Mutational analysis of an antibody Fv against a Vagococcus DUF2922 protein

The target is a DUF2922 domain-containing protein from Vagococcus.

Target sequence (residues cited without a prefix): MKLLKMYFFNEDGQPTSIIPRIEHKNLTAEQVRLFMEQLIELELFYHKGQQKFATIDKAKYVDTKVTHLF

Starting Fv (heavy chain H: and light chain L:, each numbered sequentially): VH: EVQLQQSGPELVKPGASVKISCKASGYDFTKGAINWVKQSHGKSLEWIGDIRTRTDETSYNQKFKARATLTVDKSSSTAYMELRSLTSEDSAVYYCVKLLRNPLRFRIDFVWGTGTTVTVSS VL: DIVMTQSPASLAVSLGQRATISCRASKSNVGNRAILAHWYQQKPGQPPKLLIYLNSLLQSGVPVRFSGSGSGTDFTLNIHPVEEEDVATYYCQHTLVRPWTFGSGTKLEIK

Computed backbone of the complex, before any changes:
Amino acid sequence: MKLLKMYFFNEDGQPTSIIPRIEHKNLTAEQVRLFMEQLIELELFYHKGQQKFATIDKAKYVDTKVTHLF
Amino acid sequence: EVQLQQSGPELVKPGASVKISCKASGYDFTKGAINWVKQSHGKSLEWIGDIRTRTDETSYNQKFKARATLTVDKSSSTAYMELRSLTSEDSAVYYCVKLLRNPLRFRIDFVWGTGTTVTVSS
Amino acid sequence: DIVMTQSPASLAVSLGQRATISCRASKSNVGNRAILAHWYQQKPGQPPKLLIYLNSLLQSGVPVRFSGSGSGTDFTLNIHPVEEEDVATYYCQHTLVRPWTFGSGTKLEIK
């Protein structure tokens, strides 16, 4: 199962991340970067006097394979 | 549902000013920015500027910077655009626009206000 | 300012056929960040409605007959098959840097 994971730091420098529930499996780096940048720029997730997503760290696809033994 | 309800039509004389309101509902008004866009009768759209509703920080298109002022009233969840020194070229429909992002769904939307028609008559 | 040049200015298409609308940015990048386009439909007396965002992502509630693509400075909106309800004006837009700019619009008609 292939999941997009977007990583940020909050205003205190603590790591945070989001795994969106999406059907898109082949988003480009440019699509993901612009989405993340504008999420920060617009302060959409301001919480307890600070931004939850203050700076961009990275984004990656995570692909997990499960092999059942029984 | 996110909605932006704008004030009604304005008929004004050249040289006057107009102040358009945009009342927001359905979301936390202190989140993000309100953008303003001009559309001249069936022509291209022009971005005027934006205002960050929490901090009152503004950015303006250089074309409008000398004549436009963007403000907000947090207590009424209302954004305002004032345009001064009007000419016939300012006759247009003016929209407020809210950019929404849902990071849990990797989705965006642009919610457009109802539009305010300004007619500048000589 | 990044100029978005849209063509054609008007387009007449038979029902069931393909409509193709083009948009070209005056540059492909600002620094290492690429220009991406958004596409809107506007019917008379209504505000614009978002169809496609970030070049190719379909907005919720928009029929799959709308699609978008982009590379470098060139961006395309496709409508296939064209239906009567698609009579409208279409606009491209970028939002990478301020000011945000729009194409001049393409009026789609049924012939």

All structures and binding effects described here are computed rather than measured.

Trial 1. Against the starting baseline, the H:R52K variant wins on predicted affinity. In CDR-H2, H:Arg52 lies against Glu41 and Leu42 and forms a salt bridge with Glu41. Lysine keeps the hydrogen bond to the Glu41 backbone but gives up the packing and pairs with Glu43 instead. Elsewhere, H:Arg107 gains a salt bridge to Glu23. The smaller cationic group may fit this acidic helix end better. The variant becomes the baseline.

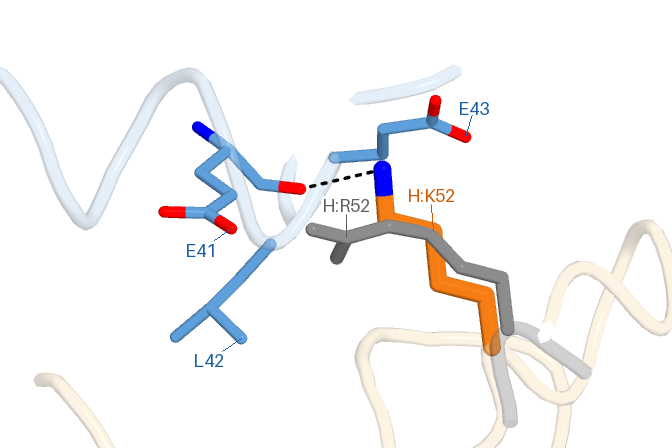
H:R52K beside Glu41, Leu42 and Glu43, with the old side chain in gray, the new one in orange and target residues in blue. Dashes in these pictures mark polar contacts in a single prediction; the text goes by what most predictions agree on, which may be fewer bonds.

Trial 2. The H:L104I mutant should, by prediction, bind the target much as the baseline does. Either residue at this CDR-H3 position makes a main-chain hydrogen bond with the Arg21 backbone, a contact that appears indifferent to where the side chain branches. H:Leu104 stays.

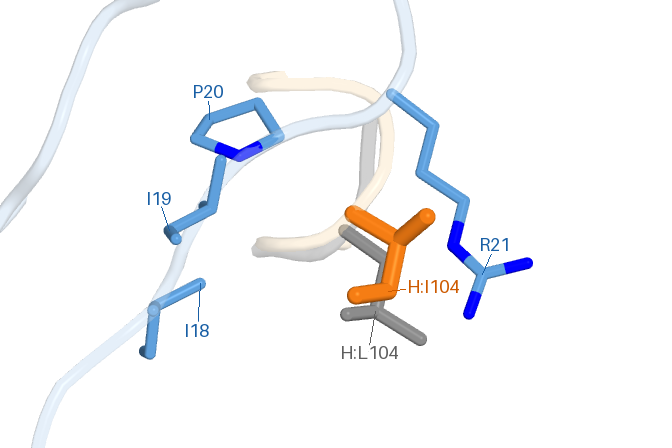
H:L104I with Ile18, Ile19, Pro20 and Arg21.

Trial 3. Computed against the baseline, H:K31N is essentially flat for binding. H:Lys31 in CDR-H1 rests on Leu44 and hydrogen-bonds to the Tyr46 backbone, whereas the shorter asparagine only grazes Leu44. The bond from H:Lys52 to the Glu41 backbone also disappears, so these contacts seem to contribute little on balance. The mutation is not kept.

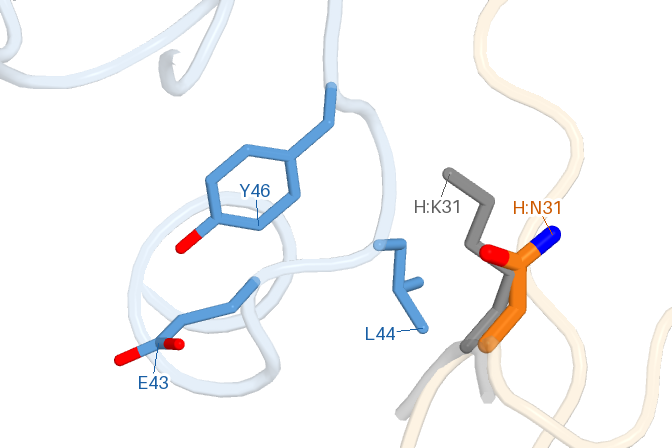
H:K31N with Glu43, Leu44 and Tyr46.

Trial 4. The H:K52R/P103A variant looks like a worse binder than the baseline in the model. Restoring H:Arg52 preserves the bond to the Glu41 backbone but removes the Glu43 salt bridge. In CDR-H3, H:Pro103 sits among Ile18, Phe35, Leu39 and Phe45, while alanine reaches only Leu39 and Phe45. H:Lys31 also loses its bond to Tyr46. Undoing trial 1 and underfilling a hydrophobic site could both contribute, but the effect of alanine is not isolated. The baseline stands.

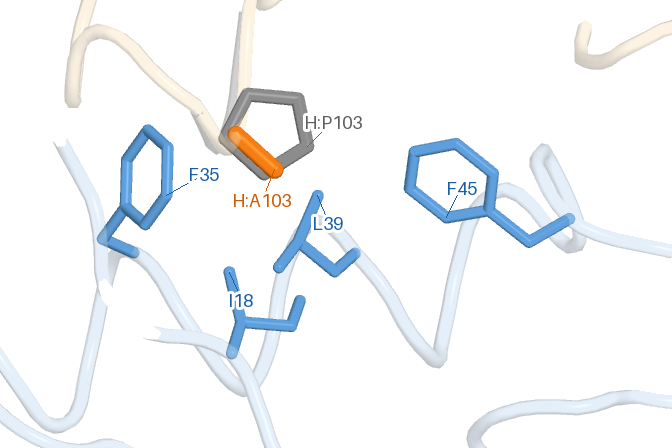
H:P103A with Ile18, Phe35, Leu39 and Phe45.

Trial 5. Computationally, the Fv carrying H:G32F/R105D binds far less favorably than the baseline. H:Gly32 makes a main-chain hydrogen bond with Leu42, and H:Arg105 pairs with Glu23 while lying near the like-charged Arg21. The variant cannot be placed reliably on the target, so its contacts are unknown. A bulky ring might obstruct the close backbone approach, or aspartate might be repelled by Glu23. Neither mutation is carried forward.

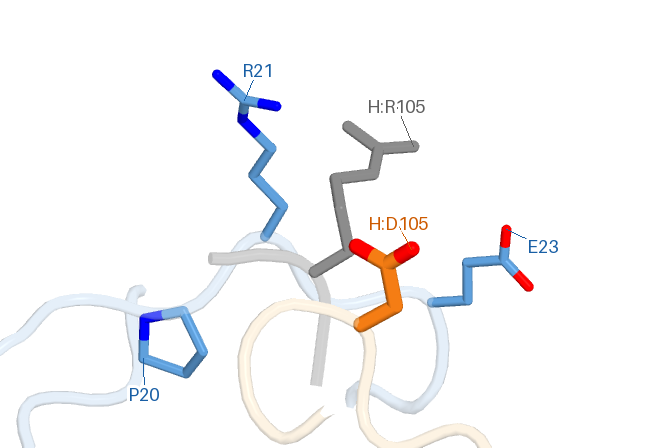
H:R105D with Pro20, Arg21 and Glu23.

Trial 6. Against the baseline, the L:L36M variant loses on predicted affinity. Leucine and methionine at this CDR-L1 position both contact the helix at Glu30, Gln31 and Leu34, so the local contacts do not explain the loss. Hydrogen bonds from H:Lys52 to the Glu41 backbone and from L:Thr95 to Gln38 disappear, which may mean that branched leucine seats the helix better. L:Leu36 is retained.

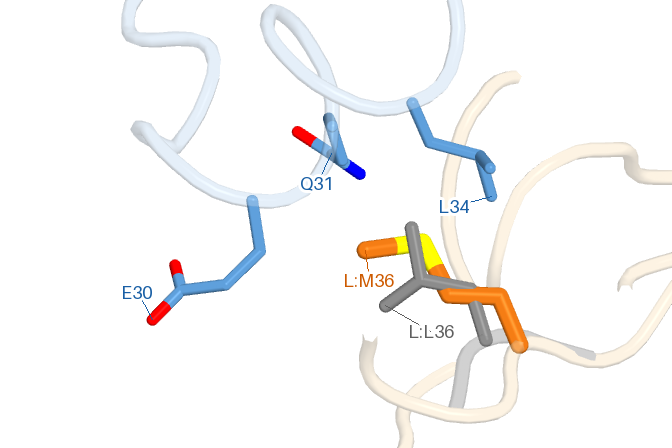
L:L36M with Glu30, Gln31 and Leu34.

Trial 7. The L:L58I mutant is expected to bind about as avidly as the baseline. L:Leu58 in CDR-L2 only brushes His24, and isoleucine makes no lasting contact. The salt bridge between H:Arg107 and Glu23 is lost at no evident cost, suggesting that it is dispensable. The baseline is unchanged.

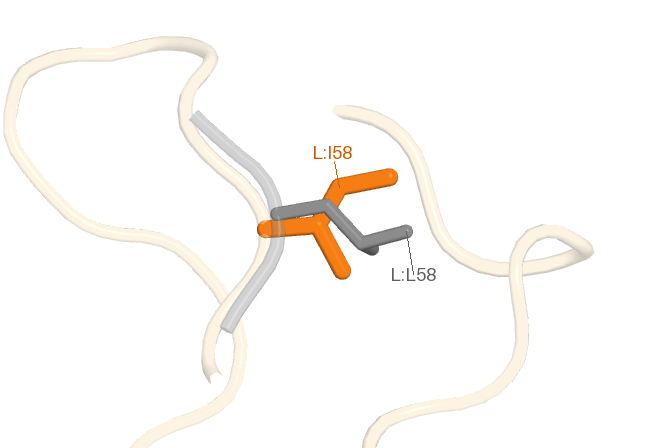
L:L58I, with no target residue near enough to be drawn.

Trial 8. The computed outcome of H:L104P/R107I is negative for binding relative to the baseline. H:Pro104 keeps the main-chain bond with Arg21, while H:Ile107 replaces the Glu23 salt bridge with a glancing contact on Phe35. Farther away, H:Lys31 loses its bond to Tyr46 and H:Lys52 its salt bridge to Glu43. Proline and isoleucine both restrict the backbone and may strain CDR-H3, though neither can be singled out. Both are discarded.

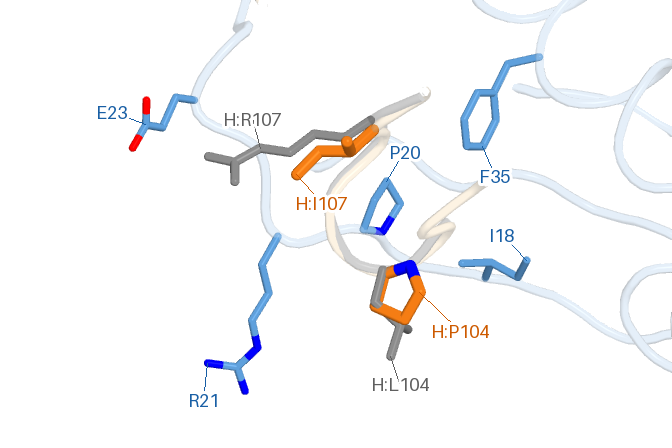
H:L104P/R107I with Ile18, Pro20, Arg21, Glu23 and Phe35.

Trial 9. The H:R101Y variant looks like a better binder than the baseline in the prediction. H:Arg101 in CDR-H3 contacts and hydrogen-bonds to Gln38, but its other neighbors, Phe35, Leu39 and Leu44, are hydrophobic. Tyrosine covers the same residues, extends to Leu42 and hydrogen-bonds to the Phe35 backbone instead. A large uncharged side chain probably suits this surface better, enough to outweigh the lost bonds from H:Lys31 to Tyr46 and from the L:Thr95 backbone to Gln38. The mutation joins H:R52K in the baseline.

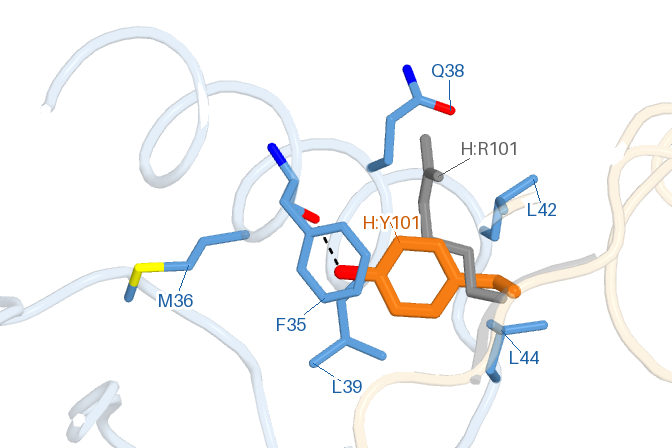
H:R101Y with Phe35, Gln38, Leu39, Leu42 and Leu44.

Trial 10. Computationally, the Fv carrying L:L58N binds comparably to the baseline. Neither leucine nor asparagine stays in contact with the target. Together with trial 7, this suggests a peripheral position that accepts polar and nonpolar residues alike. L:Leu58 remains.

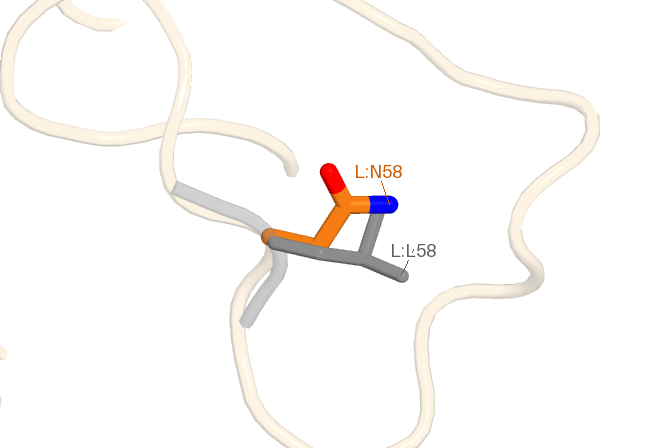
L:L58N, with no target residue within drawing distance.

Trial 11. Against the baseline, the H:R54Y/L99F variant loses heavily on predicted affinity. H:Arg54 in CDR-H2 pairs with Glu43 and leans on Tyr46, while H:Leu99 in CDR-H3 touches Leu42. In the variant the Fv shifts, placing H:Tyr54 against His47 and Lys48 and H:Phe99 against Leu42 and Leu44. H:Gly32 and H:Lys52 now engage Tyr46, and H:Tyr101 reaches Ile18. In exchange, H:Lys52 loses its bond to the Glu41 backbone and H:Tyr101 leaves Gln38 and Leu44. The missing charge, the added bulk or both may displace the Fv. The baseline is kept.

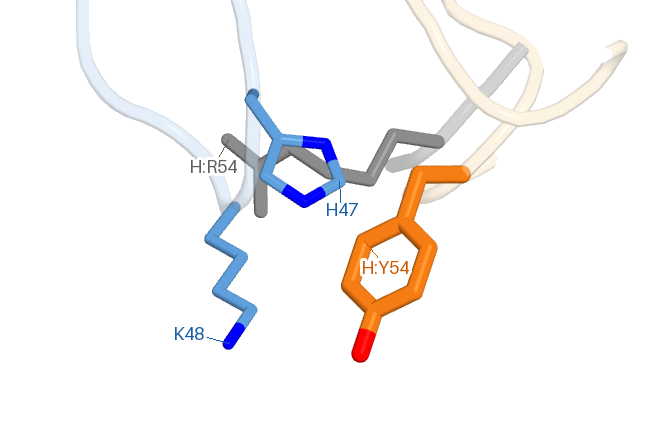
H:R54Y with His47 and Lys48, the old binder superimposed on the new pose.

Trial 12. The H:P103L mutant is predicted to bind about as well as the baseline. Proline here contacts Ile18, Phe35 and Phe45. Leucine adds Leu39 and Phe53, and H:Tyr101 gains a hydrogen bond to the Leu39 backbone. The contacts do not explain why this brings no benefit, although accommodating a larger, more flexible residue may carry an offsetting cost. The mutation is not adopted.

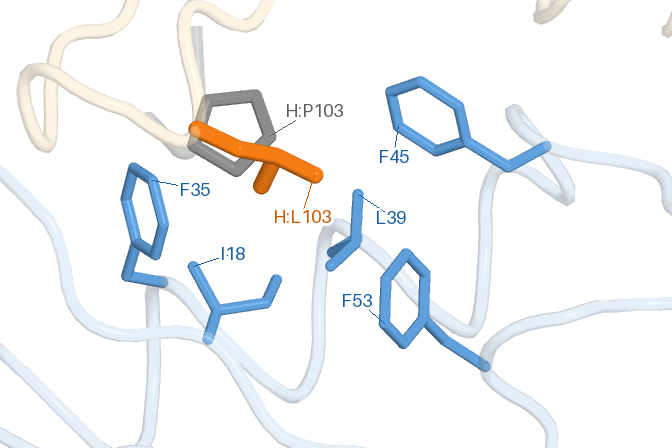
H:P103L with Ile18, Phe35, Leu39, Phe45 and Phe53.

Trial 13. Computed against the baseline, H:P103V/L104Q is positive for binding. H:Val103 keeps proline's contacts with Ile18, Phe35 and Phe45. H:Gln104 preserves the main-chain bond with Arg21 and adds side-chain packing and hydrogen bonding to it. Elsewhere, H:Lys31 settles on Leu44, H:Lys52 packs against Glu41, and H:Tyr101 bonds to the Leu39 backbone. Glutamine offers Arg21 a polar partner that leucine and isoleucine cannot, a plausible source of the gain, but neither mutation is tested alone. Both enter the baseline.

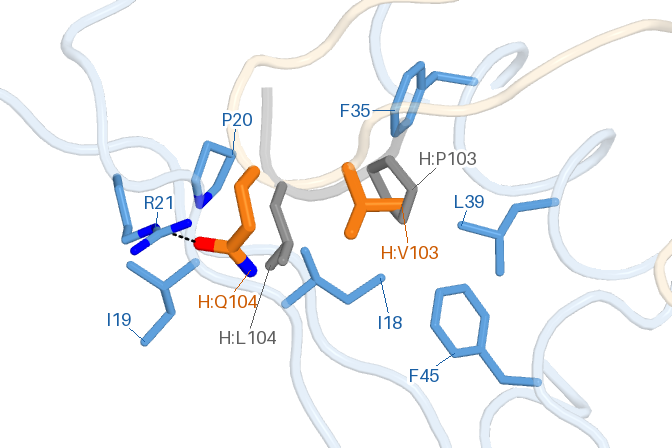
H:P103V/L104Q with Ile18, Arg21, Phe35, Leu39 and Phe45.

Trial 14. In the model, the H:R107E variant looks like neither a better nor a worse binder than the baseline. H:Arg107 no longer pairs with Glu23 in this background, and both arginine and glutamate merely skim Phe35, which probably explains why charge reversal is tolerated. H:Phe106 gains contact with Ile22, while H:Gln104 loses its packing on Arg21 and H:Arg105 its contacts with Ile22 and His24. H:Arg107 stays.

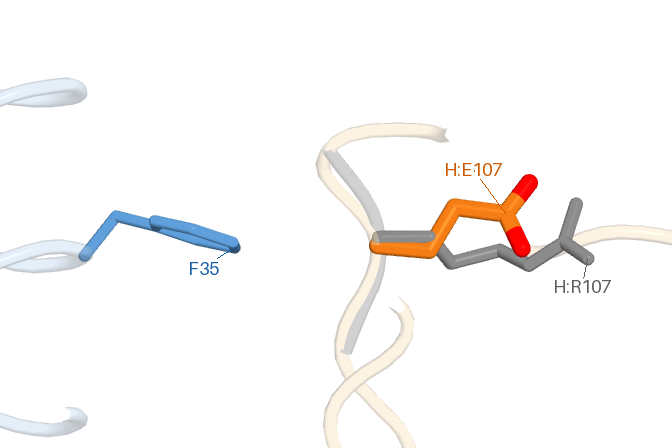
H:R107E with Phe35.

Trial 15. Computationally, the Fv carrying H:Y101I binds comparably to the baseline. Isoleucine touches the same Phe35, Gln38, Leu39, Leu42 and Leu44 but lacks tyrosine's hydrogen bonds to the Phe35 and Leu39 backbone. H:Lys31 leaves Leu44, and L:Thr95 bonds to Gln38 through its backbone rather than its side chain. The tie suggests that the gain in trial 9 owes more to uncharged hydrophobic packing than to the hydroxyl or aromaticity. H:Tyr101 is retained.

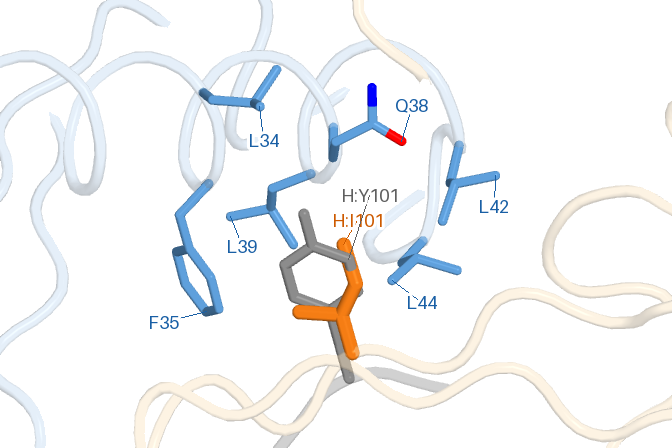
H:Y101I with Phe35, Gln38, Leu39, Leu42 and Leu44.

Trial 16. Against the baseline, the H:F106K variant loses by a wide margin on predicted affinity. H:Phe106 in CDR-H3 occupies a largely nonpolar pocket formed by Leu4, Met6, His24, Leu27, Val32 and Phe35. No dependable bound structure emerges for the lysine variant. Removing the ring and presenting a charge to this pocket probably costs the loop an anchor. The mutation is rejected.

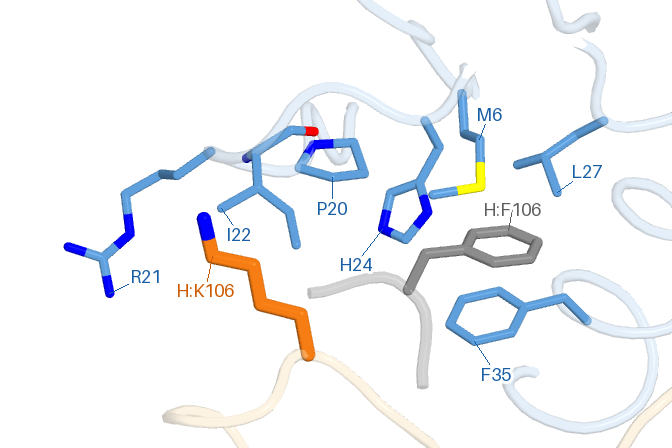
H:F106K with Met6, Ile22, His24, Leu27 and Phe35, the variant superimposed on the earlier design's pose.

Trial 17. The H:R105E mutant is expected to bind much as the baseline does. Both residues lie against Ile22 and hydrogen-bond to His24 through their own backbone, and neither interaction needs a positive charge. This points tentatively to H:G32F as the problem in trial 5, although aspartate is shorter than glutamate and that earlier baseline has a salt bridge from H:Arg105 to Glu23 to lose. The baseline is unchanged.

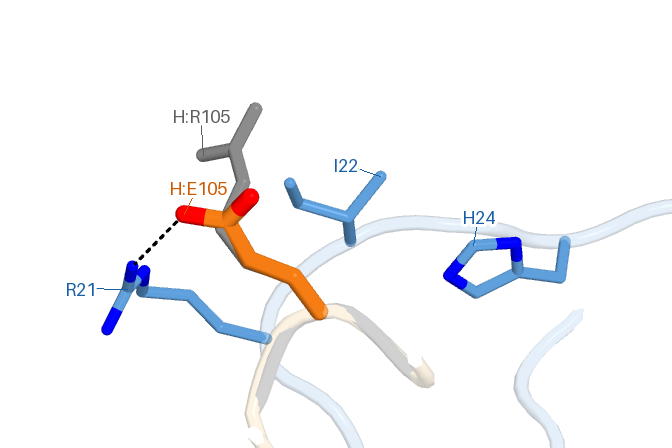
H:R105E with Arg21, Ile22 and His24.

The best design overall is that of trial 13, carrying H:R52K/R101Y/P103V/L104Q with an unaltered light chain. It is predicted to bind far better than the starting Fv, and its interface is modelled with confidence.

Final sequence: VH: EVQLQQSGPELVKPGASVKISCKASGYDFTKGAINWVKQSHGKSLEWIGDIKTRTDETSYNQKFKARATLTVDKSSSTAYMELRSLTSEDSAVYYCVKLLYNVQRFRIDFVWGTGTTVTVSS VL: DIVMTQSPASLAVSLGQRATISCRASKSNVGNRAILAHWYQQKPGQPPKLLIYLNSLLQSGVPVRFSGSGSGTDFTLNIHPVEEEDVATYYCQHTLVRPWTFGSGTKLEIK

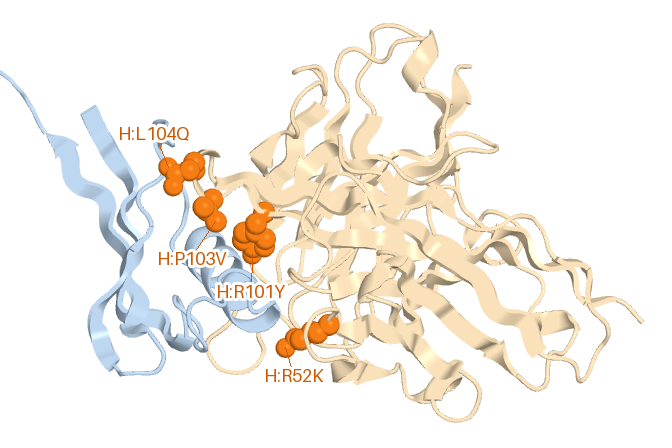
The final complex, with the target in pale blue, the binder in pale orange and the side chains of H:R52K/R101Y/P103V/L104Q as orange spheres.

The predictions favor a binder whose CDR-H3 covers the hydrophobic surface around Phe35. H:Phe106 appears to anchor the loop, and H:101 prefers a sizeable uncharged side chain, with tyrosine and isoleucine serving about equally. H:103 suits a medium-sized nonpolar residue, and the favored combination is H:Val103 with H:Gln104, whose amide can engage Arg21. Beside this core, the acidic Glu41 and Glu43 are met by H:Lys52, preferred over arginine, along with H:Arg54 and L:Arg98. On the target helix, L:Leu36 is favored over methionine.

There is more predicted latitude at H:31 and L:58, and in the final background either H:105 or H:107 accepts glutamate. The clearest single change to avoid is lysine in the H:106 pocket. The predictions also strongly disfavor H:G32F/R105D and H:R54Y/L99F, each of which adds bulk near Leu42 while removing an arginine from a salt bridge, and they disfavor H:K52R/P103A and H:L104P/R107I less severely. Overall, they favor close nonpolar packing at the center of the interface, a polar partner for Arg21 and positive charge at the acidic edge.